Q: The target is flavanone 3-dioxygenase 3-like, from Pentapetalae.

Target sequence: MEPDSSFTSVMELTLECQKNIPEQYVLPPLQRPNMSLTDHIPTSLPLIDLSMINQPAHRSQVIDEVRAACKQLGFFQVINHGIPTSVMKDALDSAEEFFNLPSEAKMCFASADVHEPVRYGTSMNHGKDKVFYWRDFIKLYANPISEWIHLWPSNPPSYREKMGSYADAMHTLQKQLMEVILESLGLNANYLHEDIEEGSQVLAVNCYPSCPEPDLALGMPPHTDYGTLTILNQSHQGLEIMDHDKKWHSVPFNEGALIVQLGDQSEIMSNGRYRSTPHRAILNVQKKRLSIASLHSLAIEKKIGPAPELVDEQHPVAYKEGSFAEFLDCISHNSVSDVKGSQQQHTQSRRGVVWGRWNVDKSPPHDKPEKKGDCFQEDL

Starting minibinder: SFSDEEILRRVIHFILAYSADGRLAILLSGGEDDEEAAEEFLEVLRSILSSRFGMTDDEFEEFLERYR

Folding the sequences together gives this model.
């Protein structure tokens, strides 16, 4: 029969007016979100104003704020980033219009082949998921946009124009933000410039429909991102991040702001000065949430490892410099230690270790003479 | 014929898209199904390289070795 690409979307489930979510979406108790009414705005997640970033004194202030935010949680928000409100809103509106299309118009982008440059789907991988997540999505290959945009939806009619303008704006902003992040580490702003310029870009366009039982489910499980950074545009609050004490914090919604989050490549490059922080998507009983995540990666010809300037006696190499093939070998041989029953947190932190953190953490501790006895013997 | 740069660019886009769903977290979870998930991930990668670039299994292994 037809296949395996066919599914019932979460948007369709909400049209059926059910008061309970299907059992496949009910998370084990320890994986469920905490839907308390408590104040959940973290005071430590800064809102950074980019309006004067080209003025030297103000750039220095922005660099200091970015450094503090990246050291703390690896997340911050930016305002006055130079992207017109219409570009941000048009992208979210086009996303909403796409998800509101009849099922048949969306299913032409559904595929069992997860490698398609344009792929509409539900949950994470509905044919393979043990537990389902309350999300529909479309993923779009971007930079270089000219290679892919002809494959993107043409319905709604202006989708390619609006989403394409958004993708271009995100590519420009990610370059600017990476310069600031590099400077905040004490590196030259041009460090890895061509790898950043020519890096890959993917738009993950998510729809989280209203959920009748939001305390039993998640839109996205805890995870970290592979690339250098992700820039998130959202219609409504629903992102949570995990702090160093393993506690979840809600990220406040600020109109016109973009959320910036560090990925695994930035953790590796910074030799662990900055961490790639686990995050998840929670749900709302009344409101549908749309988000557009622009994910950015370094260009693929380079091995990824700590910047040499960030390695010293107090910060020994924490990550092995590794190639893409070594990453794949690690995945295929399961060189990662087994994660026993721990739900969300273990899976997110372990992805970064594959690129070097696990290899260095497992390395023998023989990077310097430890014992004074050698000095006694040699000197005497 | 395709350059290694063209091949790798397509593969990195795939990995970014795969990562955006938290699917790499499944592969790295160490749970009962991570060997199966890893095999499926590698089979998809092999399928991309075979169907898009005409790469044989031997060529795929050589490709991986070039980037060790």
């Amino acid at each position: 029969m037809e296949p395996d690409s066919s599914f019932t979307s979460v948007m369709e489930l909400t049209l059926e007016c059910q008061k309970n979510i299907p059992e496949q979406y009910v998370l084990p108790p320890l994986q469920r979100p905490n839907m308390s009414l408590t104040d959940h705005i973290p005071t430590s997640l800064p809102l950074i104003d980019l309006s004067m970033i080209n003025q030297p004194a103000h750039r220095s202030q922005v660099i200091d704020e970015v450094r503090a935010a990246c050291k703390q949680l690896g997340f911050f928000q930016v305002i006055n980033h130079g992207i017109p409100t219409s570009v941000m809103k048009d992208a979210l509106d086009s996303a909403e219009e796409f998800f509101n299309l009849p099922s048949e118009a969306k299913m032409c982008f559904a595929s069992a082949d997860v490698h398609e440059p344009v792929r509409y789907g539900t949950s994470m991988n509905h044919g393979k998921d043990k537990v389902f997540y309350w999300r529909d999505f479309i993923k779009l290959y971007a930079n270089p946009i000219s290679e892919w945009i002809h494959l993107w939806p043409s319905n709604p009619p202006s989708y390619r124009e609006k989403m394409g303008s958004y993708a271009d704006a995100m590519h420009t902003l990610q370059k600017q933000l990476m310069e600031v992040i590099l400077e905040s580490l004490g590196l030259n702003a041009n460090y890895l410039h061509e790898d950043i310029e020519e890096g890959s870009q993917v738009l993950a366009v998510n729809c989280y429909p209203s959920c009748p039982e939001p305390d039993l489910a998640l839109g996205m499980p805890p995870h970290t991102d592979y690339g250098t950074l992700t820039i998130l545009n959202q219609s409504h609050q629903g992102l949570e991040i995990m702090d160093h004490d393993k506690k979840w914090h809600s990220v406040p919604f600020n109109e016109g702001a973009l959320i910036v989050q560090l990925g695994d490549q930035s953790e590796i490059m910074s030799n662990g000065r900055y961490r790639s922080t686990p995050h998840r998507a929670i749900l709302n009983v009344q409101k549908k949430r749309l988000s557009i995540a622009s994910l950015h990666s370094l260009a693929i010809e380079k091995k990824i490892g700590p910047a040499p300037e960030l390695v010293d006696e107090q910060h020994p190499v924490a990550y092995k410099e590794g190639s893409f093939a070594e990453f794949l070998d690690c995945i295929s041989h399961n060189s990662v230690s087994d994660v026993k029953g721990s739900q969300q947190q273990h899976t997110q932190s372990r992805r970064g270790v594959v690129w070097g953190r696990w290899n260095v953490d497992k390395s023998p501790p023989h990077d310097k003479p430890e014992k004074k006895g050698d000095c006694f013997q040699e000197d005497l | 014929s395709f350059s290694d740069e063209e091949i790798l660019r397509r593969v990195i886009h795939f990995i970014l898209a795969y990562s955006a769903d938290g699917r790499l977290a499944i592969l790295l979870s160490g749970g009962e199904d991570d060997e199966e998930a890893a095999e499926e991930f590698l089979e998809v990668l092999r399928s991309i390289l075979s169907s898009r670039f005409g790469m044989t299994d031997d060529e795929f292994e050589e490709f991986l070795e070039r980037y060790r």

All structures and binding outcomes here are computed predictions, with no measurements behind them. What does the binder mutation D21F do?

A: Predicted affinity decreases. Binder Asp21 forms salt bridges with target Arg135 and Lys139, while the mutant cannot be placed reliably. Phenylalanine has no charge to offer these basic residues, which probably explains the loss.

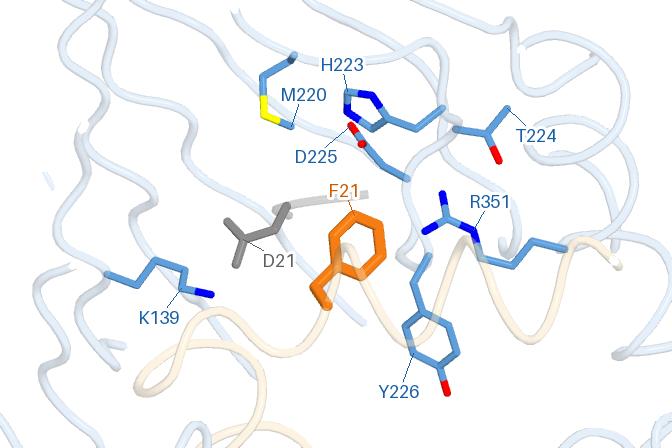
D21F laid onto the earlier pose, with the old side chain gray, the new one orange, and target residues including Lys139 and His223 blue. Each close-up shows one of several predicted models, with close polar atoms joined by dashes; the text follows the consensus of the predictions, so the two can differ.

Q: What about A20G?

A: It is predicted to be harmful. Binder Ala20 rests against target Leu295; with glycine, the binding arrangement is uncertain. Removing the methyl group may both cost that contact and loosen the first helix.

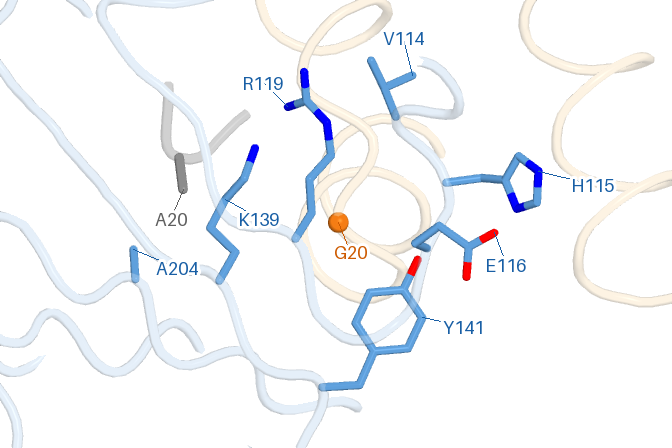
A20G overlaid on the earlier pose, with target Lys139, Tyr141 and Ala204.

Q: How does R10P+E32Q+S47A fare?

A: This candidate is expected to reduce affinity. Binder Arg10 hydrogen-bonds to the target's His115 backbone and lies against its Tyr141 and Trp148, whereas binder Glu32 and Ser47 make little or no contact. No dependable complex emerges. Proline in a helix is a plausible culprit, but the mutations are not separated.

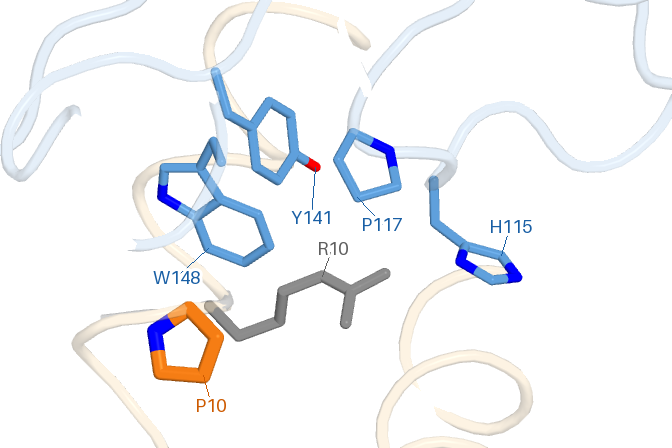
R10P overlaid on the earlier pose, with target His115, Tyr141 and Trp148.

Q: And R23G+A25S+I48M?

A: The combination is predicted to be damaging. Originally, binder Arg23 touches target Met124, binder Ala25 grazes target Pro222, and binder Ile48 meets target His115. The new contacts are unresolved. Glycine could weaken the second helix, though no single mutation can be blamed.

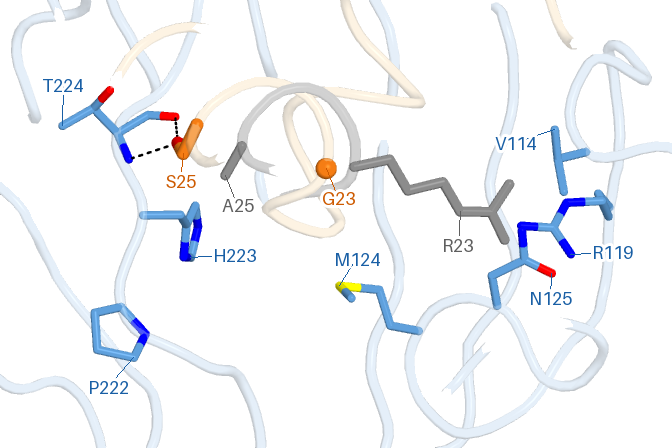
R23G and A25S, with target Met124, Pro222 and His223.

Q: What happens with R23W alone?

A: Predicted affinity decreases. Arginine's flexible chain lies along target Met124, and the tryptophan variant finds no convincing placement. A rigid ring may fit this target loop less well.

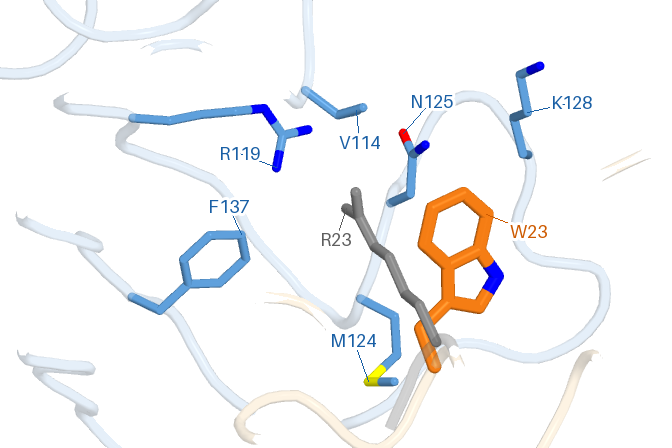
R23W, with target Met124 and Asn125.

Q: And L24W?

A: It is expected to reduce affinity. Binder Leu24 sits against target Tyr226. Tryptophan is also hydrophobic, so size may be the problem, although the mutant's geometry is too uncertain to show a clash.

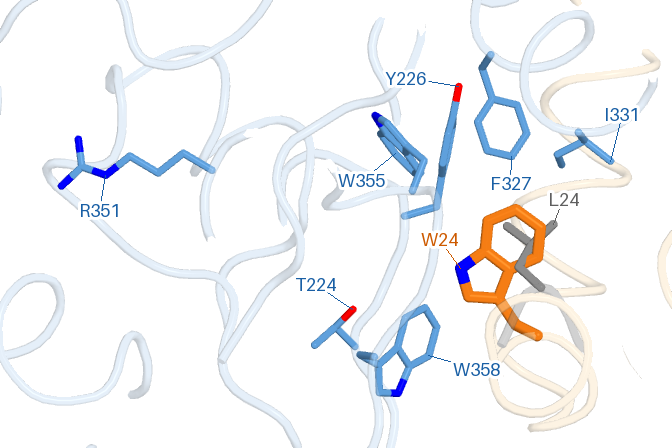
L24W, with target Tyr226, Phe327 and Ile331.

Q: What does F41Y do?

A: The mutation is predicted to be harmful. Phe41, on the binder's third helix, contacts target Leu328 and Ile331. The new arrangement is unclear, but that nonpolar patch would presumably leave tyrosine's hydroxyl without a partner.

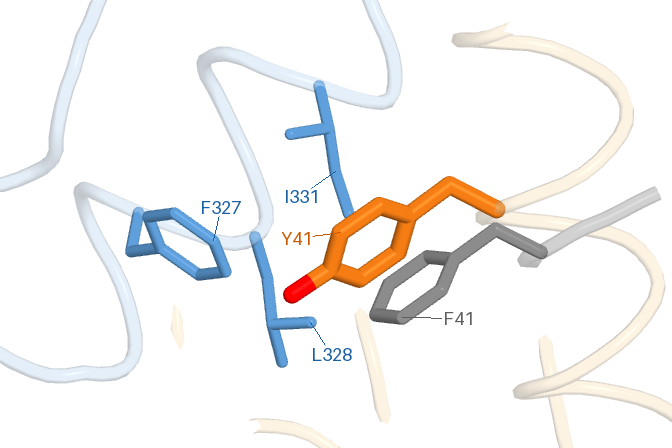
F41Y, with target Phe327, Leu328 and Ile331.

Q: How about I26W?

A: Predicted affinity decreases. Binder Ile26 leans on target Met124, and no trustworthy complex results with tryptophan. The larger side chain may be hard to accommodate.

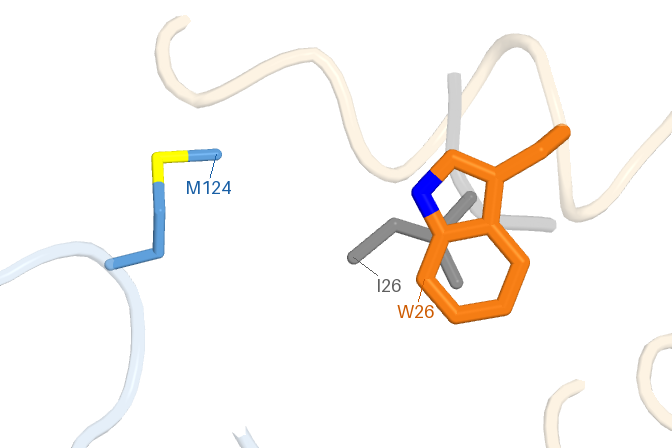
I26W, with target Met124.

Q: What is the outcome for G22S?

A: It is predicted to be damaging. Gly22, in a binder loop, only brushes target Met124, Met220 and His223, and serine's position is unresolved. The contacts explain little; perhaps the turn needs glycine's backbone freedom.

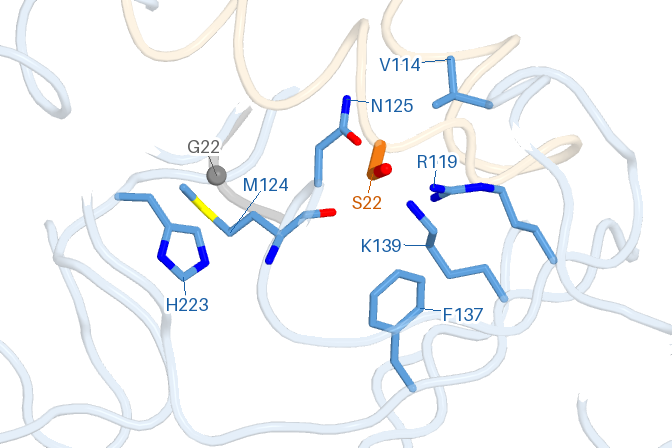
G22S overlaid on the earlier pose, with target Met124 and His223.

Q: And for I15Y?

A: Tyrosine is expected to reduce affinity. Binder Ile15 nestles against target Tyr226 and Phe324, while the variant lacks a reliable fit. A longer side chain with a polar tip may not suit the space beside those rings.

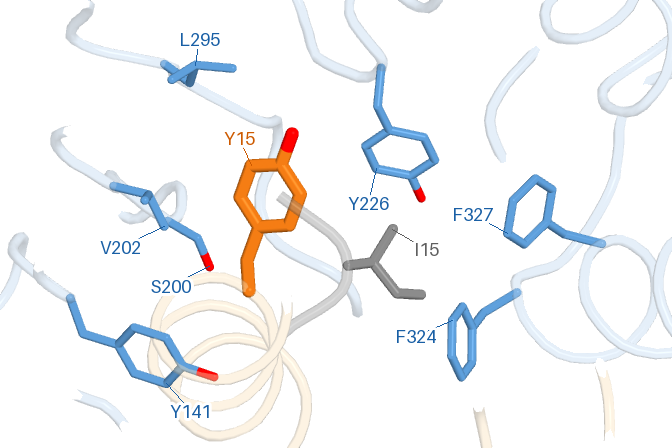
I15Y overlaid on the earlier pose, with target Tyr226 and Phe324.

Q: What about A17I?

A: It is predicted to be harmful, so the starting design remains the running best. Binder Ala17 touches target Lys139 and hydrogen-bonds to it through its own backbone. The mutant's placement is doubtful, possibly because a branched side chain prevents such a close approach.

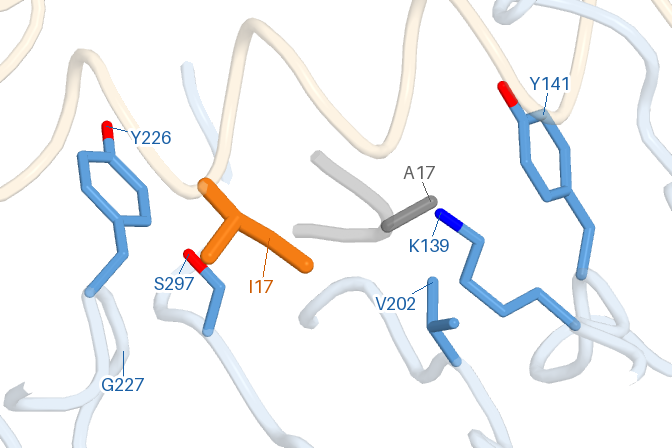
A17I overlaid on the earlier pose, with target Lys139, Tyr141 and Val202.

Q: How does E5K fare?

A: Predicted affinity increases, making this the running best. Binder Glu5 sits near the similarly negative target Glu301. Lysine instead rests against that residue and forms a salt bridge with target Glu198, so relief of charge repulsion is a likely cause.

Elsewhere, binder Arg10 gains a hydrogen bond to target Tyr141. Target Phe324 gains contact with binder Phe63 and Leu64 but loses binder Ile15, and target Ile300 loses binder Leu8 and Ile12.

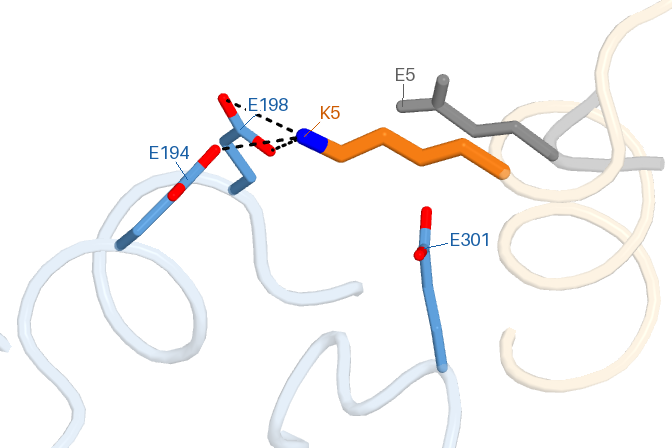
E5K, with target Glu194, Glu198 and Glu301.

Q: With Lys5 carried forward, what does A25S do?

A: It is expected to enhance affinity and joins the running best. Binder Ala25 has no consistent contact, whereas serine touches target His223 and hydrogen-bonds to both the backbone and side chain of target Thr224. A small hydroxyl seems well matched to this polar loop. The earlier loss with R23G+A25S+I48M may therefore reflect the other mutations, although that candidate also lacks Lys5.

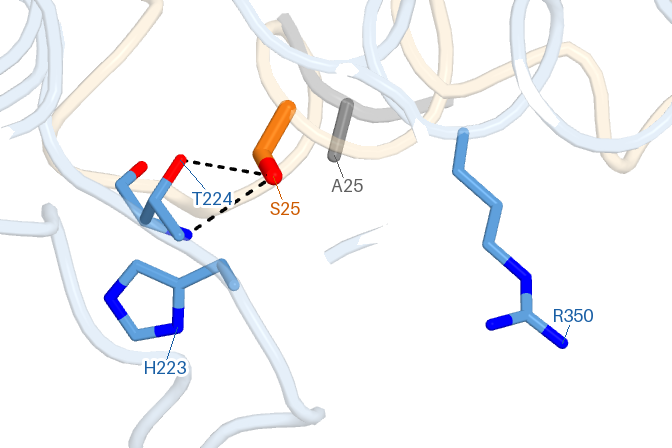
A25S, with target His223 and Thr224.

Q: What about adding L27A+D34S+I48L?

A: Together they are predicted to be advantageous, and the candidate becomes the running best. Binder position 27 trades leucine's contact with target Ile331 for a hydrogen bond from its backbone to target Asn334. Binder Ser34 grazes that asparagine, where aspartate has no lasting contact, and binder Leu48 keeps isoleucine's contact with target His115.

The binder's Ala17, Asp21 and Glu35 also gain contacts with target Val202, Met124 and Val336, respectively, while binder Ile12 loses target Ser200. The binder may be settling differently, but no mutation can take the credit alone.

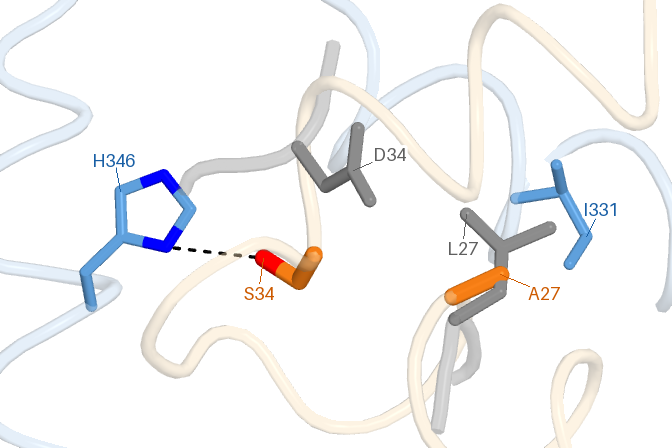
L27A and D34S, with target Ile331 and His346.

Q: And E35S on that background?

A: It is predicted to be tolerated, with essentially no change, so the running best keeps Glu35. That glutamate lies along the target's Ser335, Val336 and Ser337 and hydrogen-bonds to the Ser337 backbone. Serine retains target Val336 and bonds to the target's Asn334 backbone instead. A salt bridge appears between binder Asp33 and target Lys130 as one between binder Glu43 and target Lys128 disappears. These exchanges may roughly cancel.

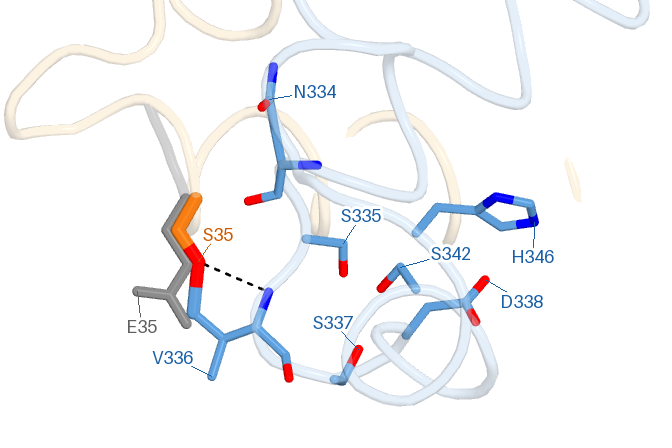
E35S, with target Asn334, Ser335, Val336 and Ser337.

Q: Which design ranks highest overall?

A: The one carrying E5K+A25S+L27A+D34S+I48L, which has a confidently modelled interface and a large increase in predicted affinity over the start.

Its sequence: SFSDKEILRRVIHFILAYSADGRLSIALSGGEDSEEAAEEFLEVLRSLLSSRFGMTDDEFEEFLERYR

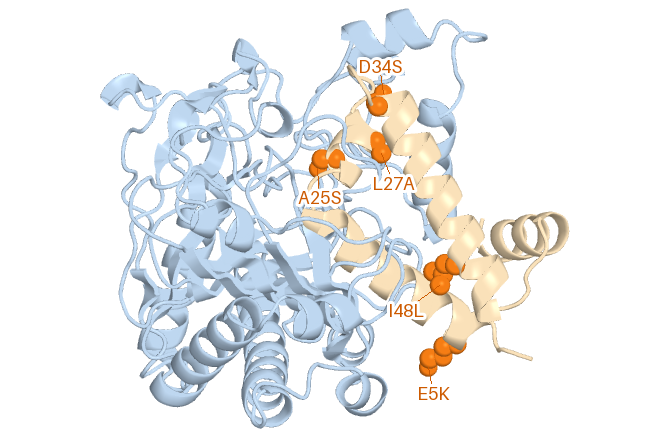
The whole final complex, with the target pale blue, the binder pale orange, and side chains that differ from the start as orange spheres.

Q: What does this target want from a binder?

A: The predictions favor matched charges along the binder's first helix: Lys5 near target Glu301, Arg9 with target Glu147, and Asp21 with target Arg135 and Lys139. Binder Arg10 and His13 add hydrogen bonds and lie against target Tyr141, while binder Leu16 covers the target strands around Val202 and Leu295. For binder positions 9, 13 and 16, the evidence is modelled contacts alone.

Hydrophobic side chains are favored at binder Ile15 and Leu24, against target Tyr226 and Phe327, and at binder Phe41, against target Leu328 and Ile331. Small residues suit binder Ala17, Ala20 and Gly22, and binder Ser25 offers a hydroxyl to the target's Thr224 backbone. Binder position 35 accepts glutamate or serine, while Ala27, Ser34 and Leu48 are supported only as a group.

In the binder, the predictions argue against glutamate at 5, phenylalanine at 21, tyrosine at 15 or 41, and tryptophan at 23, 24 or 26. They also disfavor isoleucine at 17, serine at 22 and glycine at 20, and less certainly the helix-weakening proline at 10 and glycine at 23.